The target was a YraN family protein from Bacteroidota, with this sequence: MDYRLYEKHAAAYLRNNHCEVLAENYRRSRTQIDVVARKNGVLIVAEVKYRKHGGLPEGLISHGQKERIHREIGPLMVKYHCNEWQLLLFFYRAKSFVPEIIDLEC

The starting antibody Fv, numbered sequentially along each chain, was: VH: QVQLVQSGAEVKKPGESVKVSCKASGYTFTRIGMHWVRQAPGQGLEWMGWIYSPDGTTQYNEKFKGRVTITADKSTSTAYMELSSLRSEDTAVYYCARLRGSGSYWGQGTTVTVSS VL: DIQMTQSPSSLSASVGDRVTITCKASQNINSYLAWYQQKPGKAPKLLISSANTRQSGVPSRFSGSGSGTDFTLTISSLQPEDFATYFCQQEYRFLYTFGQGTKVEIK

The predicted pose of the binder on its target:
């Protein structure tokens, strides 16, 4: 329930930055992706995390989750007609709607 | 800088196959897909297909489905397009291309001539 | 398949003229439209992406406009180096399709 507010905020953020939001709470097989969007032929895969306290810890997305997302990237690029991709983490804390946005493949 | 270098010109007979290579440099080959586009003499551009090299995901123009095979070798950053059962109307310049809104990059083209 | 129809197929103009090329899509492609310039014996060069976004190094005399199904490339003051064939391309969905081209000749 709490994560849905942050997920909706992340989708709105992407829309306000000229992205076409294609799916929210995308599910396929064992893989869930919080937001799928595209901008200029770039597939944007966005994961939303919330932590009440503390800084940005290493490993906010597990190795297994990241591997599962990567298996979906090729099929998603075909489905949504994209030529390349970006994996973003939207990190929220302390009931703030000001996220830290990290490119996880930077 | 981004470079796409293709294999040299080919002369073929009807019914044969051709395999064109495209070696990429200057960018992360496994993060961006590779397109193949052809242009017959005096004609427009025709998209043939695309490959995403990390998992081999492809998409083909249905016009060529069954005759075209697009592959990639991640270790050499090289994409390949093979067209089988050649016909005279397959005479064209074949391009590999990275088609992206912020920077489109094309190979120099490979002329394939199919004559009886 | 999304059909892309350009007009005119060719034109002649003088240096300094304003040149307009149109491209019509057979269905709505939002603003997912690119313009390419191609000179004889050369690969296409991207000029405009997303209908109106000029690429780095492209002179400001080139501009793009339109959305939906109707798009325009404008060269505000034609220069001798602008002799080329121009293509539109939809980037909305696979399979990508191109207009048949517009040949621009300079007197």
């Amino acid at each position: 329930m709490d994560y849905r507010l942050y997920e909706k905020h992340a989708a709105a953020y992407l829309r306000n930055n000229h992205c076409e939001v294609l799916a929210e709470n995308y599910r396929r097989s064992r893989t869930q992706i919080d937001v799928v969007a595209r901008k200029n032929g770039v597939l944007i895969v966005a994961e939303v995390k919330y932590r009440k306290h503390g800084g940005l810890p290493e490993g906010l997305i597990s190795h297994g989750q990241k591997e599962r997302i990567h298996r979906e990237i090729g099929p998603l690029m075909v489905k949504y007609h994209c030529n390349e991709w970006q994996l973003l983490l939207f990190f929220y804390r302390a009931k703030s709607f000001v996220p830290e946005i990290i490119d996880l493949e930077c | 800088q981004v470079q796409l270098v293709q294999s040299g010109a080919e002369v073929k007979k009807p019914g044969e196959s051709v395999k064109v290579s495209c070696k990429a440099s200057g960018y992360t080959f496994t993060r961006i897909g590779m397109h193949w586009v052809r242009q017959a003499p005096g004609q427009g551009l025709e998209w043939m297909g695309w490959i995403y090299s990390p998992d081999g995901t492809t998409q083909y123009n249905e016009k060529f489905k069954g005759r075209v095979t697009i592959t990639a070798d991640k270790s050499t950053s090289t994409a390949y397009m093979e067209l089988s059962s050649l016909r005279s109307e397959d005479t064209a310049v074949y391009y590999c291309a990275r088609l992206r809104g912020s920077g489109s990059y094309w190979g120099q083209g490979t002329t394939v001539t199919v004559s009886s | 398949d999304i059909q892309m129809t350009q007009s005119p197929s060719s034109l002649s103009a003088s240096v300094g003229d304003r040149v307009t090329i149109t491209c019509k899509a057979s269905q709505n492609i939002n603003s997912y439209l690119a313009w390419y310039q191609q000179k004889p014996g050369k690969a296409p060069k991207l000029l405009i992406s997303s209908a109106n976004t000029r690429q780095s190094g492209v002179p400001s005399r080139f501009s793009g406009s339109g959305s939906g199904t109707d798009f325009t490339l404008t060269i505000s003051s034609l220069q001798p180096e602008d002799f080329a064939t121009y293509f539109c391309q939809q980037e909305y969905r696979f399979l990508y399709t191109f207009g048949q081209g517009t040949k621009v000749e300079i007197k």

All structures and effects on binding described here are computed estimates that have not been tested by experiment.

The first candidate combined heavy W50M with light R93N, and its predicted grip on the target loosened greatly. Heavy Trp50 had rested against target Met77 and Val78, and light Arg93 against target His81. Methionine offers less flat surface than an indole ring, and asparagine has less reach than arginine, so both contacts may have suffered. The variant could not be placed reliably on the target, however, and the starting design remained the incumbent, the best so far.

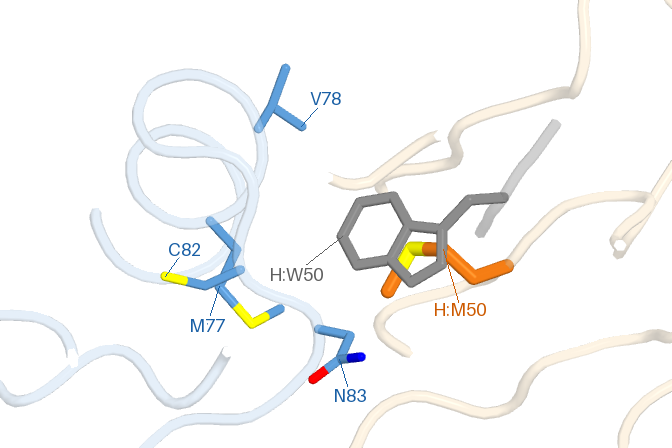
Heavy W50M beside target Met77, Val78, Cys82 and Asn83, with the old side chain in gray, the new one in orange and target residues in blue. These views use one predicted model apiece and draw its polar contacts as dashes; the discussion ignores those that don't recur across predictions.

Next came heavy R31Y/D55N, which was predicted to be a looser binder than the incumbent. Heavy Arg31 had lain against target Trp85, formed a salt bridge with Asp103 and hydrogen-bonded to the backbone of Glu105. Heavy Asp55 had only grazed the target. Tyrosine cannot replace arginine's charge, which made heavy position 31 the likelier culprit, although no dependable structure emerged to confirm it.

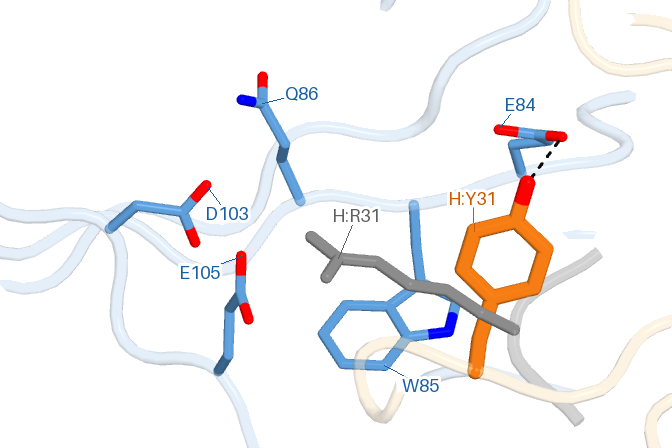
Heavy R31Y near target Trp85, Asp103 and Glu105.

Heavy G33D with light F94L appeared to impair predicted binding severely. Heavy Gly33 had made a backbone-to-backbone hydrogen bond with target Asn83, while light Phe94 had both leaned on target His81 and bonded to it through its own backbone. Such a close approach of main chains may leave little room for a charged aspartate, and leucine gives up an aromatic face. The variant's placement was too uncertain to separate these explanations.

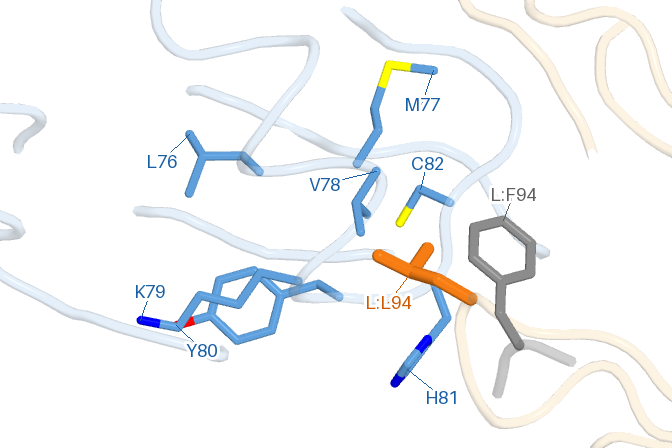
Light F94L, overlaid on the earlier design's pose, near target Val78, His81 and Cys82.

With heavy T57V/R100K in place, the antibody was expected to bind about as before. Heavy Val57 kept threonine's contact with target Gly74 and added one with Val78, and heavy Lys100 preserved arginine's packing and salt bridge with target Glu84. One substitution conserved shape and the other charge, which probably explained their tolerance. Neither was carried forward.

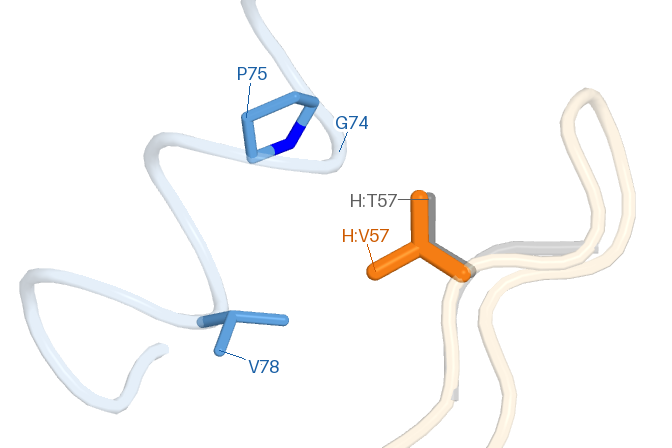
Heavy T57V beside target Gly74, Pro75 and Val78.

For heavy I32S/G33A, the computed verdict was beneficial. Heavy Ser32 still touched target Glu84, as isoleucine had. Heavy Ala33 retained the backbone bond to target Asn83 and now packed against that residue too, while heavy Arg98 gained a salt bridge to target Glu84. The added methyl may have filled a small gap, and serine may have better suited its acidic neighbor, but neither was tested alone. This candidate became the incumbent.

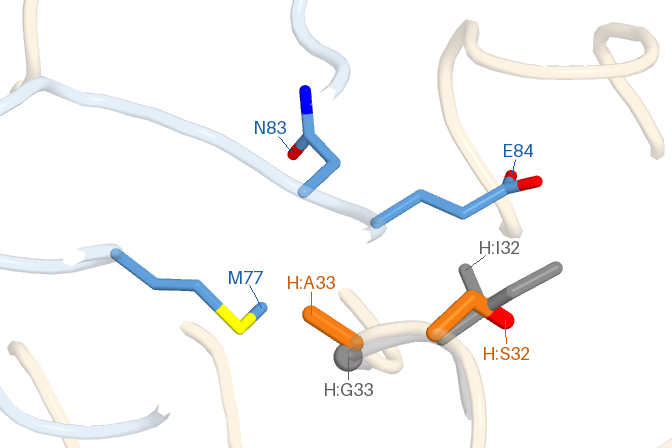
Heavy I32S/G33A with target Met77, Asn83 and Glu84.

The candidate bearing heavy S32N and light F94Y was predicted to engage the target less tightly than the new incumbent. Heavy Asn32 stayed against target Glu84. Light Tyr94 kept its backbone bond to target His81 but lost phenylalanine's packing against His81 and Cys82. Hydrogen bonds also disappeared between light Tyr96 and target Asn83, and between heavy Arg31 and the target Glu105 backbone. The extra hydroxyl may have displaced a snugly fitting ring.

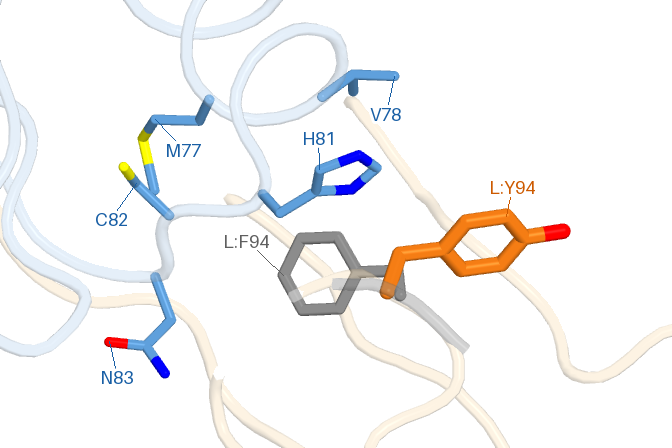
Light F94Y near target Val78, His81, Cys82 and Asn83.

When heavy S102T was paired with light R93P, the modeled grip slackened sharply. Heavy Ser102 had made no consistent target contact, whereas light Arg93 had lain against target His81. Proline restricts the backbone and removes an amide hydrogen, so it could have distorted a loop whose neighboring residues bound through their main chain. Without a trustworthy structure of the variant complex, this remained conjecture.

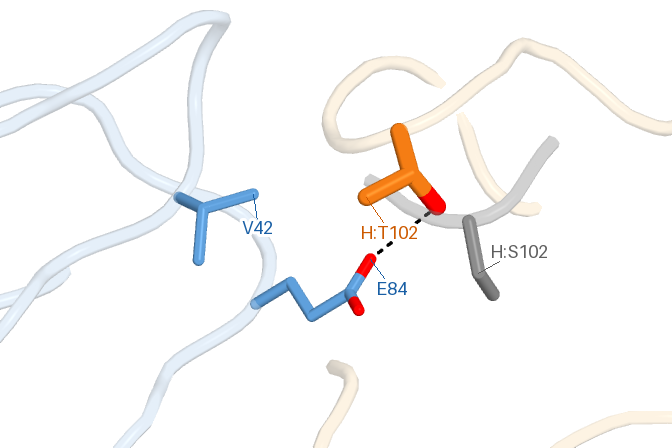
Heavy S102T with target Val42 and Glu84.

Heavy L99K/G101P was evaluated next and came out as a much looser binder in the prediction. Heavy Leu99 had bonded through its backbone to target Asn83, but lysine merely brushed Glu84. Heavy Pro101 met target Val42, where glycine had only skimmed Asn40. Light Tyr96 also traded its bond to target Asn83 for one to the His81 backbone. The new contacts seemingly could not repay the losses around target Asn83.

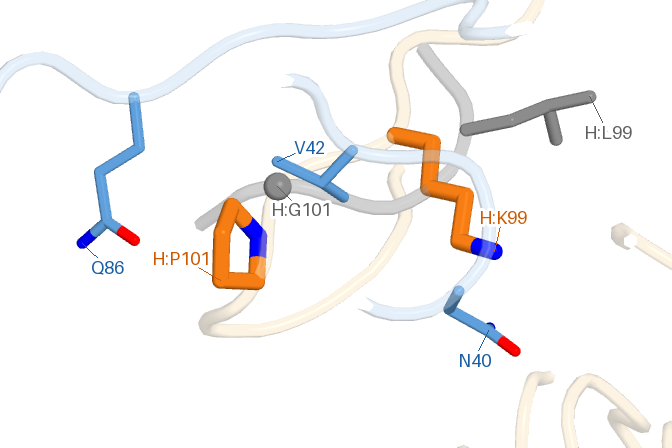
Heavy L99K/G101P near target Asn40, Val42 and Gln86, with the old binder overlaid on the new pose.

Light R93Y/F94Y appeared to weaken modeled binding. Light Tyr93 scarcely reached target His81, against which arginine had packed, and light Tyr94 again kept its backbone bond while losing the packing on target His81 and Cys82. Heavy Arg31 gained a backbone bond to target Trp85, but heavy Trp50 left target Met77, and light Tyr92 and Tyr96 lost their bonds to target Arg38 and Asn83, respectively. The repeated pattern suggested that light position 94 accommodated a hydroxyl poorly.

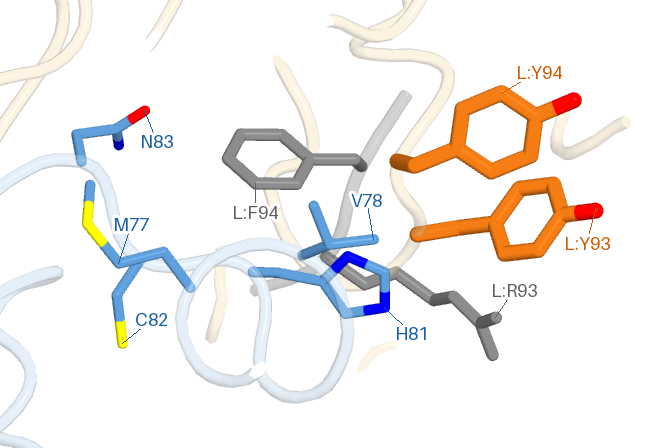
Light R93Y/F94Y beside target His81, Cys82 and Asn83.

Once heavy L99I and light S50A were introduced, predicted binding stayed much as it was. Heavy Ile99 preserved leucine's backbone bond to target Asn83. Light Ala50, lacking a hydroxyl, gave up serine's hydrogen bond to target Asn40. That bond was perhaps worth little, as often happens when water can satisfy the same groups. The incumbent was retained.

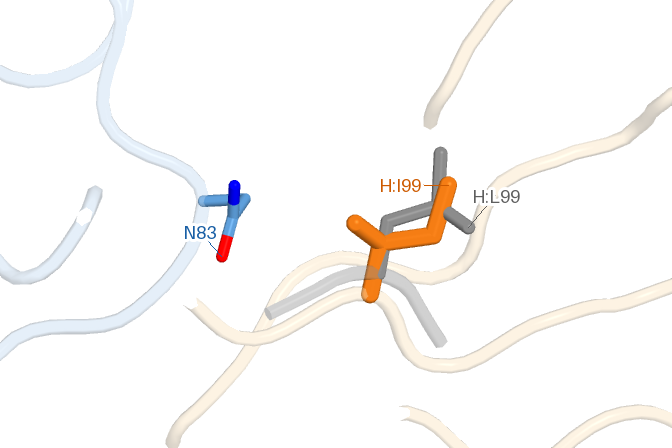
Heavy L99I next to target Asn83.

Heavy Q59D/R100Y was judged detrimental to predicted binding. Heavy Gln59 had made glancing contact with target Val78, and aspartate made no lasting contact. Heavy Arg100, by now only skirting target Asn40, Asn83 and Glu84, gave way to a tyrosine that packed against Asn40 and bonded through its backbone to Asn83. Light Tyr96 also gained a bond to the target His81 backbone. These mostly added contacts did not explain the decline.

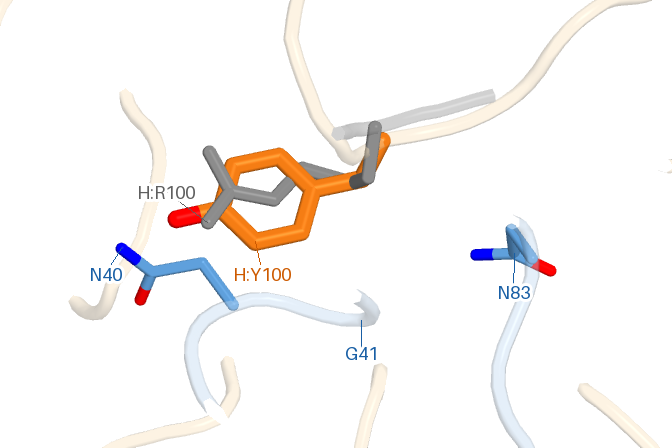
Heavy R100Y with target Asn40, Gly41 and Asn83.

The antibody carrying light Y92D/F94R was computed to hold the target less tightly than the incumbent. Light Asp92 replaced a backbone bond to target Arg38 with a salt bridge. Light Arg94 kept the backbone bond to target His81 but lost the ring's packing. Light Arg93 also came away from target His81, and heavy Trp50 from target Met77, though heavy Arg31 gained a backbone bond to target Trp85. The new polar links apparently did not compensate for the lost packing.

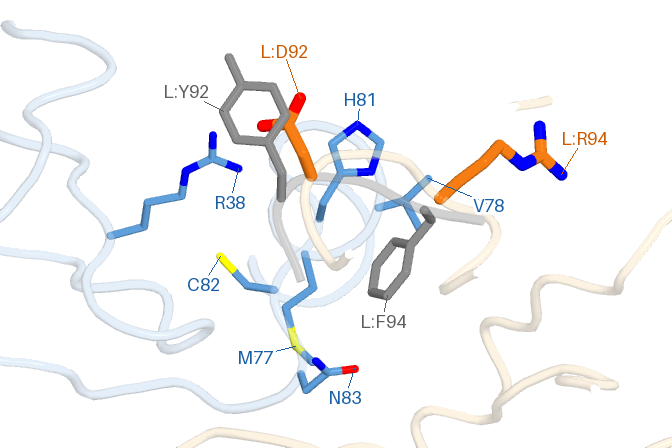
Light Y92D/F94R near target Arg38, Met77, His81 and Cys82.

With heavy W50Y/R98K, the predicted grip neither tightened nor loosened appreciably. Heavy Tyr50 only grazed target Val78, where tryptophan had covered both Met77 and Val78, and heavy Lys98 maintained the salt bridge to target Glu84. Heavy Leu99 lost its bond to target Asn83, while heavy Arg31 and Ser32 gained bonds to the backbones of target Trp85 and Asn83, respectively. Gains and losses may have canceled, and the incumbent stood.

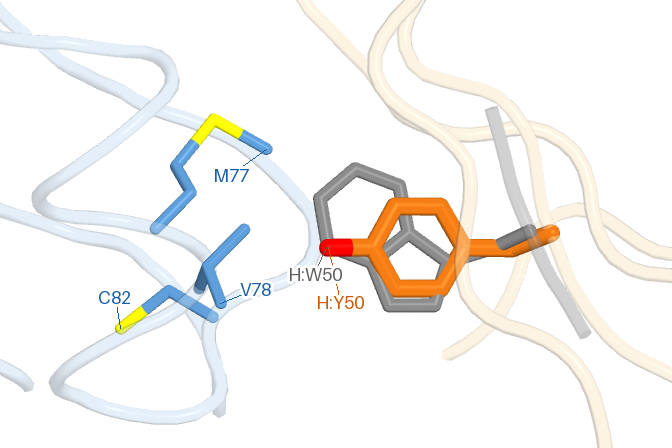
Heavy W50Y beside target Met77, Val78 and Cys82.

The next candidate, heavy L99T with light E91Q, was predicted to be a tighter binder than the incumbent. Where leucine had offered only a backbone bond to target Asn83, heavy Thr99 hydrogen-bonded to both Asn83 and Glu84. Light Glu91 had lacked a steady contact, and glutamine lightly touched target Asn40, Gly41, His81 and Asn83.

Nearby, heavy Thr30 and Gly101 gained backbone bonds to target Trp85 and Glu84, respectively. Heavy Arg31 exchanged its earlier bond to the target Trp85 backbone for one between main chains, and heavy Arg98 lost its salt bridge. A small hydroxyl-bearing residue plausibly suited this polar patch, and removing an acid may also have helped. Both substitutions entered the incumbent.

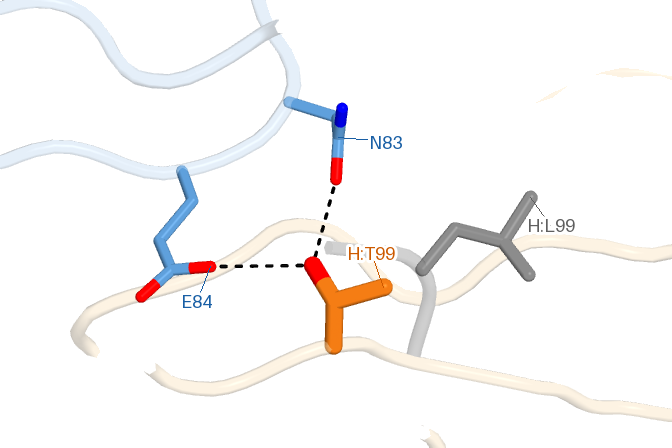
Heavy L99T with target Asn83 and Glu84, the old binder overlaid on the new pose.

Heavy S104A with light R93H appeared to reduce predicted binding drastically. Neither serine nor alanine at heavy position 104 made a persistent target contact, and light His93 lay against target His81 just as arginine had. The contacts therefore offered no explanation for the loss, and the candidate was set aside.

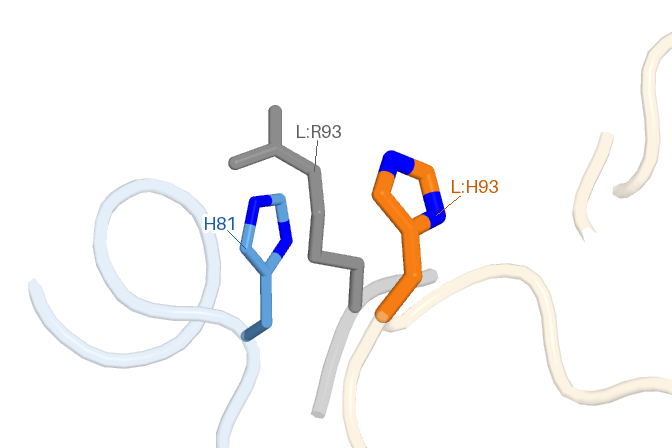
Light R93H beside target His81.

Once light R93H/L95P was introduced, the antibody was predicted to bind more tightly. Light His93 again preserved the contact with target His81, and light Pro95, like leucine, had no steady target contact. Yet heavy Trp50 gained a bond to the target Cys82 backbone, and light Tyr96 settled against target His81. Proline may have steadied a favorable loop shape. Because light R93H was shared with the previous candidate, the contrasting outcomes pointed to its partners. This pair was carried forward.

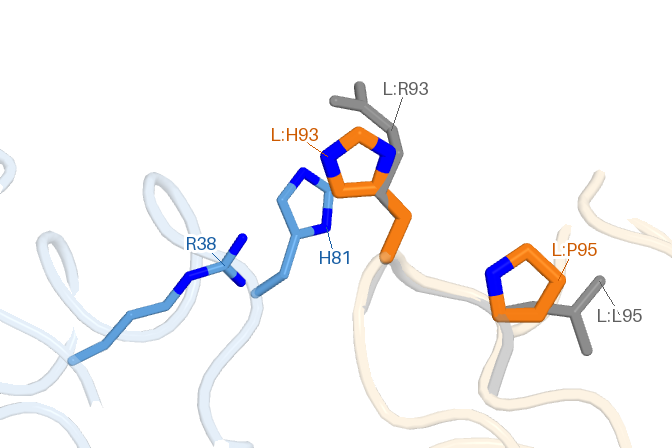
Light R93H/L95P with target Arg38 and His81.

For heavy A33K/G101A, the computed verdict was strongly detrimental. Heavy Ala33 had fitted against target Asn83 and bonded to its backbone, and the backbone of heavy Gly101 had bonded to target Glu84. No reliable complex emerged for the variant. Lysine was probably too bulky for heavy position 33, and alanine may have disfavored a turn that glycine allowed. The incumbent was unchanged.

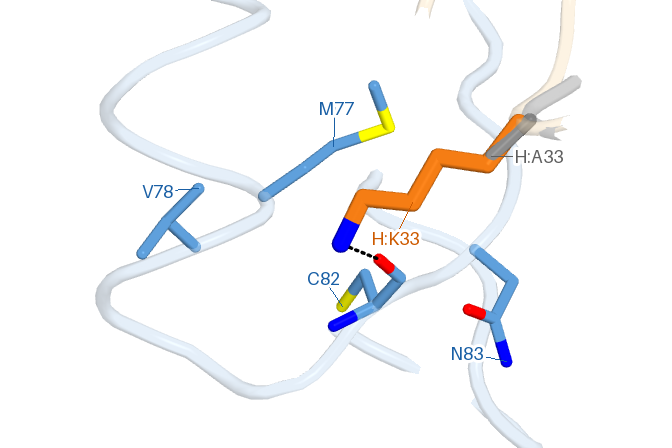
Heavy A33K near target Met77, Val78, Cys82 and Asn83.

The best design overall carried heavy I32S/G33A/L99T and light E91Q/R93H/L95P, and it was predicted to bind far better than the starting antibody. Its sequence was: VH: QVQLVQSGAEVKKPGESVKVSCKASGYTFTRSAMHWVRQAPGQGLEWMGWIYSPDGTTQYNEKFKGRVTITADKSTSTAYMELSSLRSEDTAVYYCARTRGSGSYWGQGTTVTVSS VL: DIQMTQSPSSLSASVGDRVTITCKASQNINSYLAWYQQKPGKAPKLLISSANTRQSGVPSRFSGSGSGTDFTLTISSLQPEDFATYFCQQQYHFPYTFGQGTKVEIK

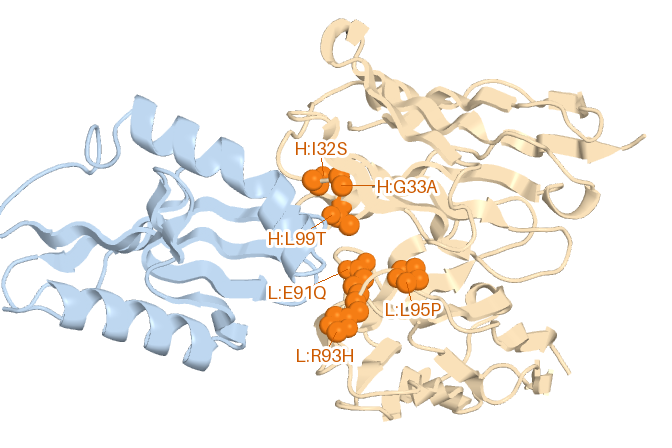
The whole final complex, with the target in pale blue, the binder in pale orange and side chains that differ from the start as orange spheres.

The predictions favored a binder that closely followed the target's stretch from His81 to Trp85, with many hydrogen bonds involving the main chain. Target Asn83 was central, held by heavy Ala33, heavy His35 and light Tyr96, while target Glu84 met heavy Ser32, Thr99 and Gly101. Small side chains were preferred here: serine at heavy 32, alanine at 33, threonine at 99 and glycine at 101. Every candidate that put a charge at heavy 33 or 99, or replaced heavy Gly101, fared much worse.

Around this center, the favored designs kept a long, positively charged heavy Arg31 for target Trp85, Asp103 and Glu105. Aromatic heavy Trp50 and Tyr52 covered the target helix from Ile73 to Val78, although tyrosine was tolerated at heavy 50 in one pairing. Light Tyr32 and Tyr92 lay against target Arg38. Beside target His81, the predictions preferred a nonpolar phenylalanine ring at light 94, flanked by His93 and Pro95, and disfavored candidates with leucine, tyrosine or arginine in its place, or with proline at light 93.

Because substitutions came in pairs, these preferences for individual positions remained inferences. Overall, the predictions favored preserving the close fit around target His81 and Asn83 over adding a salt bridge or aromatic contact at the edge, and they called for care with loop residues that made no steady contact with the target.